# Antibody replacements against a bacterial cold shock domain-containing protein

Target sequence: MTGTIKTLRTEKGFGFISDGAGQEYFFHQSAIYGEGIDKLREGDSVEFDLGAAGPKGPRAENVRRTST

Starting antibody Fv, numbered sequentially along each chain: VH: QVQLQQPGAELVKPGASVKLSCKASGYTFTSFLINWVKQRPGQGLEWIGNVIPANGATNYNEKFKNKATLTVDTSSSTAYMQLSSLTSDDSAFYYCVRSVNTAFDYWGQGTLVTVSA VL: EIVMTQAAPSVPVTPGESVSISCRSSKSLLQDDGNIYLNWFLQRPGQSPQLLIYRVSNRFSGVPDRFSGSGSETAFTLRTSRVEAEDVGVYYCMQISEESITFGSGTKLELK

Co-folded model of the target and the binder:
Amino acid sequence: MTGTIKTLRTEKGFGFISDGAGQEYFFHQSAIYGEGIDKLREGDSVEFDLGAAGPKGPRAENVRRTST
Amino acid sequence: QVQLQQPGAELVKPGASVKLSCKASGYTFTSFLINWVKQRPGQGLEWIGNVIPANGATNYNEKFKNKATLTVDTSSSTAYMQLSSLTSDDSAFYYCVRSVNTAFDYWGQGTLVTVSA
Amino acid sequence: EIVMTQAAPSVPVTPGESVSISCRSSKSLLQDDGNIYLNWFLQRPGQSPQLLIYRVSNRFSGVPDRFSGSGSETAFTLRTSRVEAEDVGVYYCMQISEESITFGSGTKLELK
């Protein structure tokens, strides 16, 4: 799946990815593939795998930046 | 024209199970969560759980984890809730509800489940 | 668990009045992301609930601008100005948190 980092709380170790339909996907810093959360910025294009369900919505796993 | 279509009523006997359907149309089924909500006649609303149609992942209210089972069939754009070991306390309206970014934006018309001997 | 309280079970109104409906939470709804996920629904007689307001103050598409929402952390208000006959029904608040999803008990808006 692809999306854009919408919200990034680096100090708390989490963020949200938005897709083209407006759905937001929660990710914890432990779900970032390869690079750490310090290498991500709001507005970055990412790929991710769909993870677990939560009360607020879906989680993202294996989050990785796709653009330069 | 987002729609969630549910059958109007189900009459079932105590101790049996029932499988409620929720057919989605007018949007991309795999892009939104489906939630289920219980409303007993003249009473408030209770969240039962949700499912992610794209991968079938579920999250349950602890009160319902041994009562309800949520599934999806993406080929027919249909969500299902099975209620097991039915008692009179299970007699209620049951709604399926689409959600995105915490907004419960479109509701089915509800299925009235009546548990009667 | 987070308990949502709507203290007024019903509110009688005359068409054209402005009315406010209150909802309180047993805990702060402020999430770690800085958002509060508090929604309002109207259930008209014989119908399923419909979304009016999401995230405290955002009107859902197609909802008349006479509806507005406000509040902070534990205390929330839905206001409708110039009440119309179609506004009759039961109003529910709902919170979403990492812990749970819970609804208020409902406030019935009815004509005098």

All structures and outcomes here are computed by structure prediction, and none is measured in an assay.

## Design 1: light p.Ser97Glu

Q: Does light p.Ser97Glu reduce binding to the target?

A: No, predicted binding holds. Serine and glutamate at this CDR-L3 position both only graze target Pro55 and Lys56, so the added charge finds no salt bridge. The starting antibody remains the parent sequence.

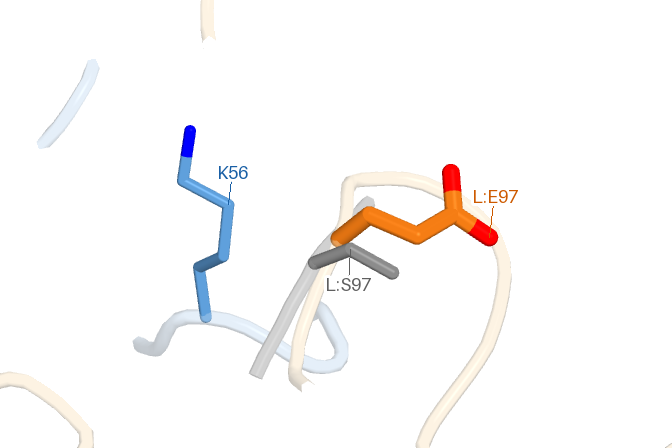
Light p.Ser97Glu near target Lys56, with the old side chain gray, the new one orange and target residues blue. Here and below, any dashes link polar atoms that lie close in one sampled model; the text follows the consensus of the predictions, so the two can differ.

## Design 2: heavy p.Leu33Ile and light p.Ile96Phe

Q: Do heavy p.Leu33Ile and light p.Ile96Phe improve binding?

A: No, predicted binding is far worse. In the parent sequence, heavy Leu33 (CDR-H1) rests on target Gly57 and Pro58, and light Ile96 (CDR-L3) on Lys56. The new design has no reliable pose, and neither replacement can be blamed alone. Both are dropped.

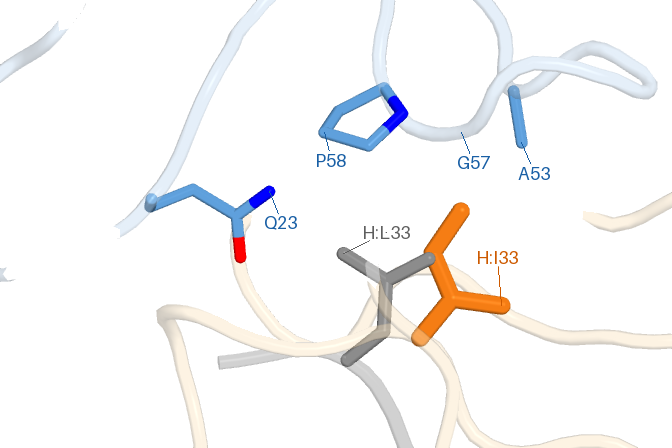
Heavy p.Leu33Ile with target Gln23, Ala53, Gly57 and Pro58.

## Design 3: heavy p.Thr58Ser and light p.Ser97Lys

Q: Would heavy p.Thr58Ser with light p.Ser97Lys hurt binding?

A: Yes, the pair is predicted to hurt badly and is discarded. Heavy Thr58 (CDR-H2) only brushes target Ala53, and light Ser97 is similarly peripheral, yet no dependable complex emerges. Repulsion between the new lysine and target Lys56 is possible, but is not tested separately.

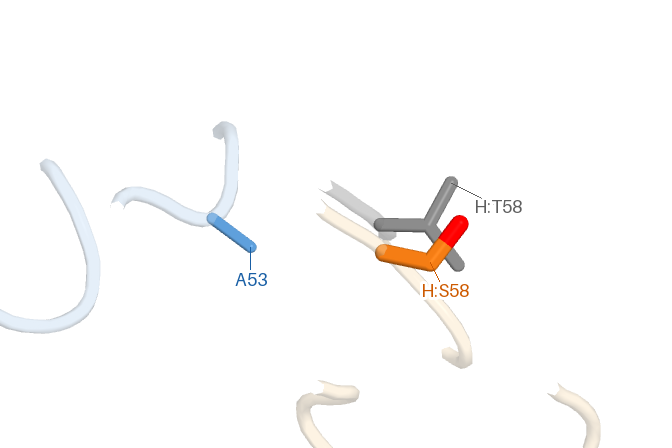
Heavy p.Thr58Ser beside target Ala53.

## Design 4: light p.Gly34Tyr

Q: How is binding affected by light p.Gly34Tyr?

A: Very positively, in the prediction. The CDR-L1 glycine hardly reaches target Arg9, whereas tyrosine packs against Lys12 and Phe14. Its ring plausibly covers exposed aromatic and aliphatic surface that glycine cannot.

Contacts shift elsewhere too. Light Asp33 gains target Phe26, heavy Trp47 gains Pro55, and the heavy Asn101 backbone hydrogen-bonds to Gln23. Heavy Leu33 loses target Pro58, and heavy Asn55 loses Leu50 and Gly51. This becomes the parent sequence.

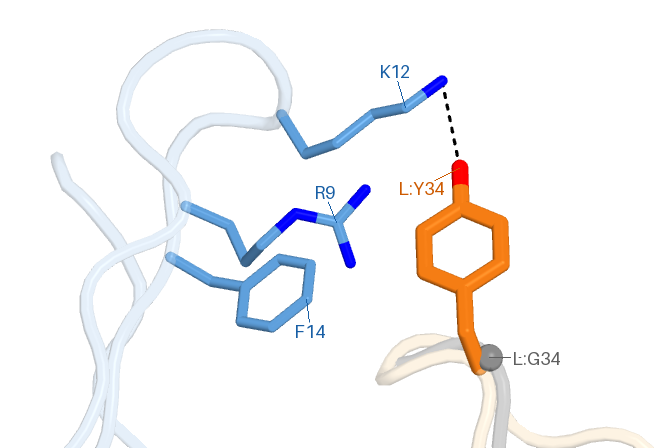
Light p.Gly34Tyr with target Arg9, Lys12 and Phe14, the old binder laid onto the new pose.

## Design 5: heavy p.Ser99Asn

Q: Does heavy p.Ser99Asn reduce binding?

A: No, modelled binding holds. This CDR-H3 residue skims target Gln23, and as asparagine also skims Pro55. Heavy Phe32 takes over packing on Gln23 from heavy Val100, while heavy Thr102 leaves target Lys56. Serine stays.

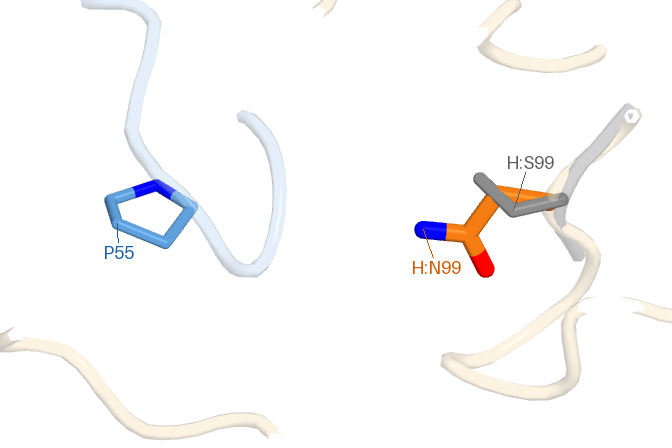
Heavy p.Ser99Asn near target Pro55.

## Design 6: light p.Tyr37Phe

Q: Does light p.Tyr37Phe make the antibody bind better?

A: No, it is predicted to bind far worse. Light Tyr37 (CDR-L1) lies against target Lys56, and phenylalanine yields no trustworthy pose. Only the hydroxyl is removed, which suggests that it matters beside this charged residue, although packing alone does not explain the loss. Tyrosine stays.

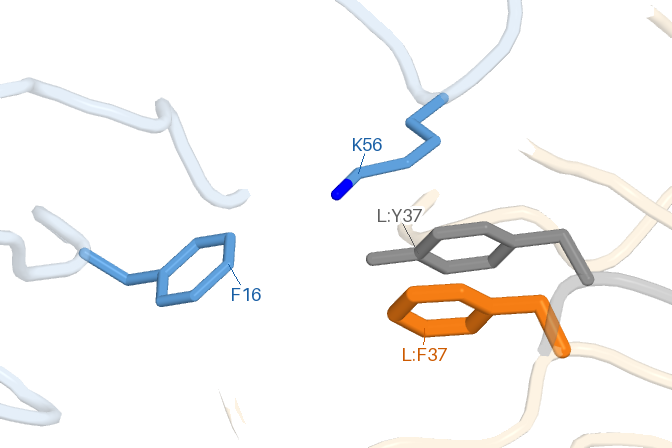
Light p.Tyr37Phe with target Phe16 and Lys56.

## Design 7: heavy p.Val100His and light p.Ser97Arg

Q: Would heavy p.Val100His with light p.Ser97Arg hurt binding?

A: Yes, a large loss is predicted. Heavy Val100 (CDR-H3) packs against target Gln23 in the parent sequence, but the new complex cannot be placed with confidence. As in design 3, a positive charge at light 97 accompanies the loss, though again another replacement could be responsible. Neither is kept.

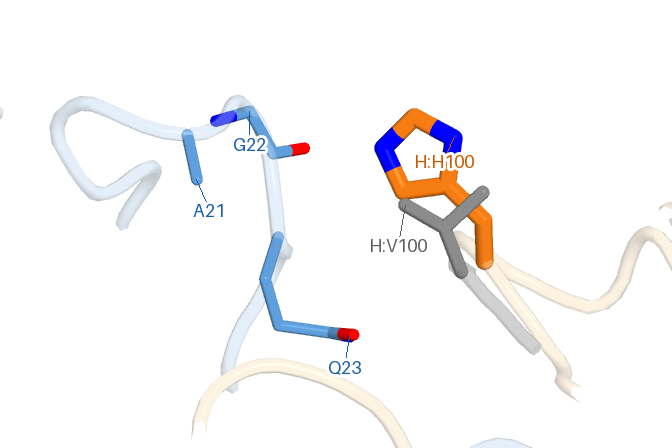
Heavy p.Val100His with target Ala21, Gly22 and Gln23.

## Design 8: heavy p.Asn101His

Q: How is binding affected by heavy p.Asn101His?

A: Very negatively, according to the model. Heavy Asn101 (CDR-H3) hydrogen-bonds to the backbone of target Gly22 and Glu24, and its own backbone bonds to Gln23. Histidine gives no reliable pose, probably because its ring cannot match the small amide's geometry against this strand. Asparagine stays.

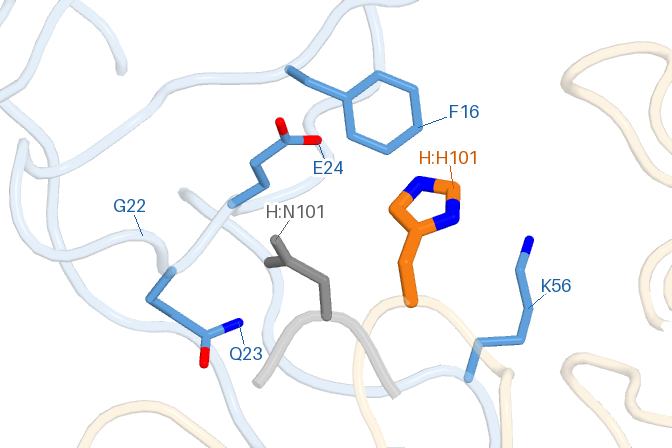
Heavy p.Asn101His with target Phe16, Gly22, Gln23, Glu24 and Lys56.

## Design 9: heavy p.Ala54Leu

Q: Does heavy p.Ala54Leu reduce binding?

A: No, computed binding holds. The CDR-H2 alanine grazes target Leu50, and leucine merely grazes Met1 as well. The extra hydrophobic bulk seems too peripheral to matter and is not carried forward.

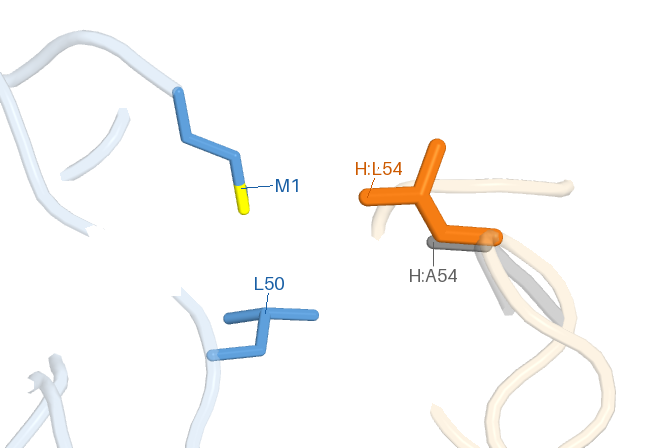
Heavy p.Ala54Leu near target Met1 and Leu50.

## Design 10: heavy p.Ile52Phe

Q: Does heavy p.Ile52Phe improve binding?

A: No, predicted binding stays about the same. Heavy Ile52 (CDR-H2) packs against target Ala53 and Pro58; phenylalanine keeps Pro58 and trades Ala53 for Tyr25 and Leu50. Losses elsewhere may offset that reach: heavy Asn59 leaves target Ala53, and heavy Val100 and Asn101 loosen on Gln23. The parent sequence stands.

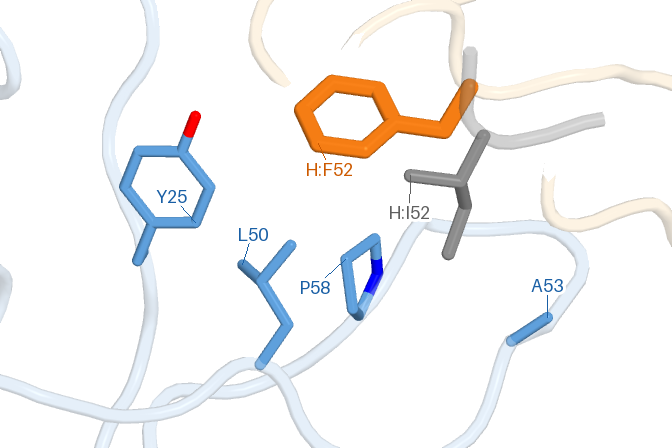
Heavy p.Ile52Phe with target Tyr25, Leu50, Ala53 and Pro58.

## Design 11: heavy p.Ile52Thr

Q: Would heavy p.Ile52Thr hurt binding?

A: No, it should actually help, the model predicts. Threonine keeps only the contact with target Pro58, and heavy Val100 and Asn101 stop packing on Gln23. The contacts do not explain the gain, though a smaller, more polar residue may sit more easily beside this loop than isoleucine or phenylalanine. This becomes the parent sequence.

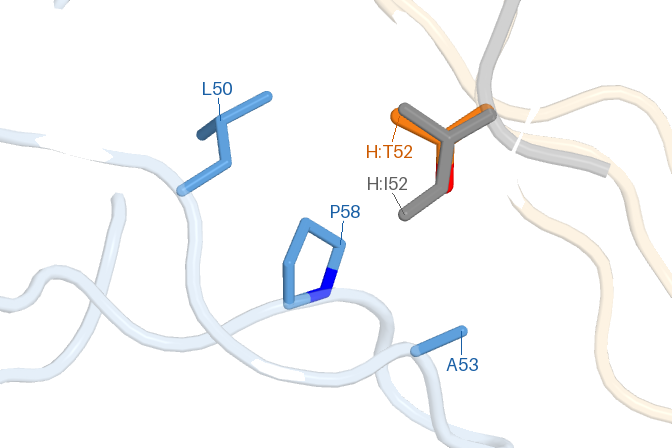
Heavy p.Ile52Thr with target Leu50, Ala53 and Pro58.

## Design 12: heavy p.Asn50Pro

Q: How is binding affected by heavy p.Asn50Pro?

A: Very negatively, as modelled. Heavy Asn50 (CDR-H2) hydrogen-bonds to the backbone of target Gly54 and Pro55. Proline has no donor and scarcely meets Gly54, which likely accounts for much of the loss.

Elsewhere, light Tyr34 swaps target Lys12 for Arg9, light Asp33 leaves Phe26, and heavy Asn101 loses a hydrogen bond to Gln23. New packing by heavy Val100 and light Ile96 does not compensate. Asparagine stays.

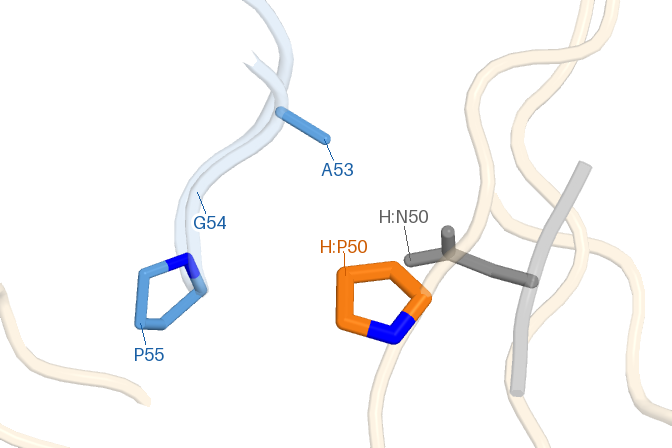
Heavy p.Asn50Pro with target Ala53, Gly54 and Pro55.

## Design 13: light p.Glu99Met

Q: Does light p.Glu99Met reduce binding?

A: No, binding is expected to hold. Either residue at this CDR-L3 position only brushes target Pro55, so the charge appears dispensable. Light Ile96 gains packing on Pro55 without clear benefit, and the parent sequence is unchanged.

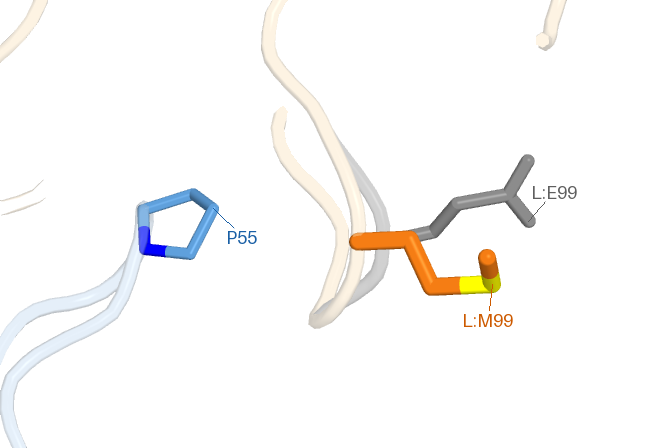
Light p.Glu99Met beside target Pro55.

## Design 14: heavy p.Phe32Ile and heavy p.Val100Phe

Q: Do heavy p.Phe32Ile and heavy p.Val100Phe make the antibody bind better?

A: Yes, predicted binding goes up. In CDR-H1, heavy 32 gives up packing on target Ala21 and only skims Gln23. In CDR-H3, Phe100 lies against target Gly22 and Gln23, which valine hardly reaches in this parent sequence. Heavy Asn101 regains packing on Gln23, while heavy Thr102 leaves Lys56.

The smaller residue may make room for the new ring, but neither replacement is tested alone. Both enter the parent sequence.

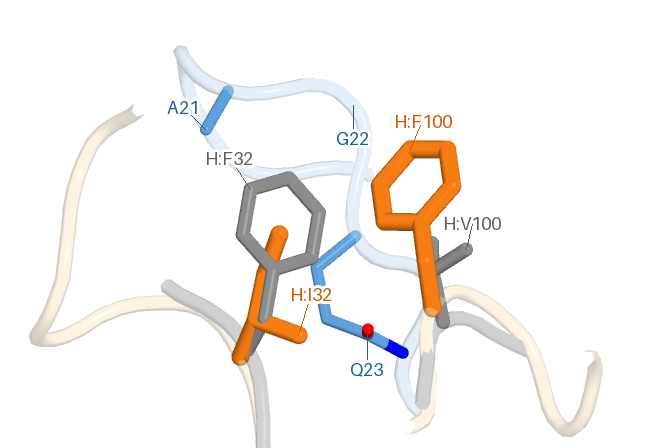
Heavy p.Val100Phe and p.Phe32Ile with target Ala21, Gly22 and Gln23.

## Design 15: light p.Ile96Met

Q: Would light p.Ile96Met hurt binding?

A: No, the prediction shows no real effect. Methionine packs against target Lys56 as isoleucine does, suggesting that either aliphatic side chain suits the lysine's hydrocarbon stem. Heavy Thr102 regains Lys56, while heavy Asn101 loses packing on target Gln23. Isoleucine stays.

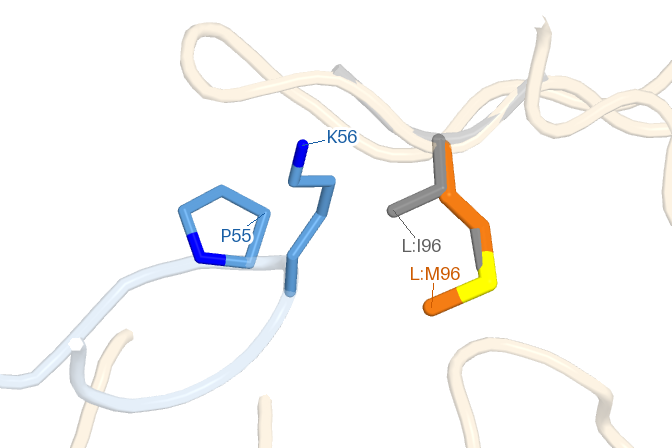
Light p.Ile96Met with target Pro55 and Lys56.

## Design 16: heavy p.Leu33Ile

Q: How is binding affected by heavy p.Leu33Ile alone?

A: Hardly at all, in the model. Both isomers rest on target Gly57, and leucine is retained. This points toward light p.Ile96Phe as the problem in design 2, although the parent sequence has since changed.

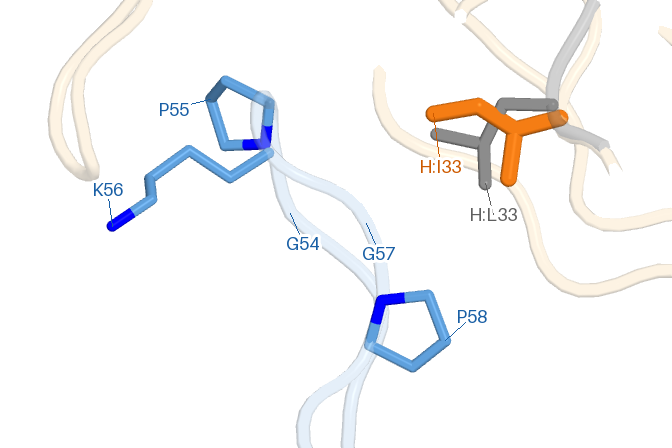
Heavy p.Leu33Ile beside the target stretch from Gly54 to Pro58.

## Design 17: light p.Tyr37Thr

Q: Does light p.Tyr37Thr reduce binding?

A: Yes, it sharply reduces predicted binding. Threonine barely reaches target Lys56, and light Glu98 loses its salt bridge to that lysine. Together with design 6, this suggests that the position needs both the ring's reach and its hydroxyl. Tyrosine stays.

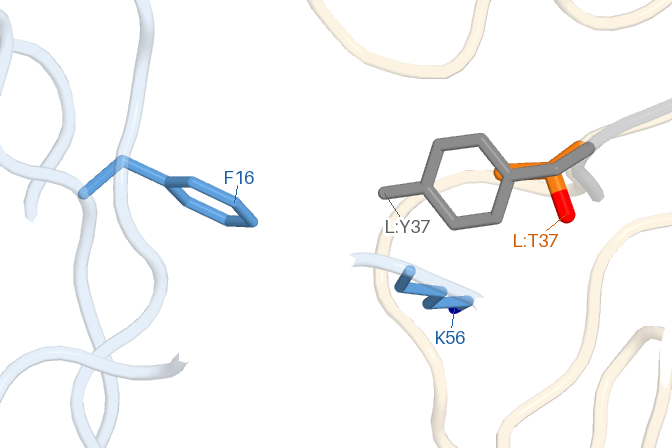
Light p.Tyr37Thr with target Phe16 and Lys56.

## The final sequence

Design 14 is the best overall, carrying light p.Gly34Tyr and heavy p.Phe32Ile, p.Ile52Thr and p.Val100Phe. Its interface is confidently modelled, and its predicted binding is far better than the starting antibody's.

Final sequence: VH: QVQLQQPGAELVKPGASVKLSCKASGYTFTSILINWVKQRPGQGLEWIGNVTPANGATNYNEKFKNKATLTVDTSSSTAYMQLSSLTSDDSAFYYCVRSFNTAFDYWGQGTLVTVSA VL: EIVMTQAAPSVPVTPGESVSISCRSSKSLLQDDYNIYLNWFLQRPGQSPQLLIYRVSNRFSGVPDRFSGSGSETAFTLRTSRVEAEDVGVYYCMQISEESITFGSGTKLELK

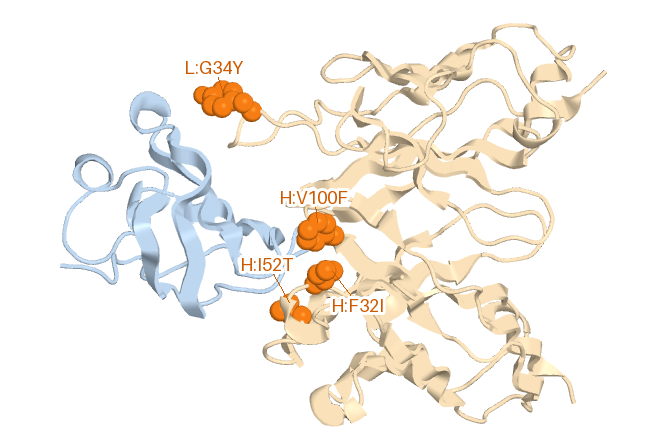
The final complex, with the target pale blue, the binder pale orange and side chains that differ from the start as orange spheres.

## What this target wants from a binder

Around the target loop from Ala53 to Arg59, the predictions favor an amide at heavy 50 for backbone hydrogen bonds, a small threonine at heavy 52 against Pro58, and aliphatic residues at heavy 33 and light 96. Target Lys56 is held by light Tyr37, Ile96 and Glu98, whose acidic group also pairs with Arg59, as does light Asp32.

On target Lys12 and Phe14, the predictions favor tyrosine at light 34, beside light Asp33 on Phe14, Phe16 and Phe26. Along target Gly22 to Glu24, they favor heavy Asn101 for hydrogen bonding and heavy Phe100 paired with Ile32.

They disfavor proline at heavy 50, histidine at heavy 101, and phenylalanine or threonine at light 37. Phenylalanine at light 96 and positive charge at light 97 are suspect, but appear only in combinations. The peripheral replacements tried at heavy 54, heavy 99 and light 99 bring no clear predicted gain.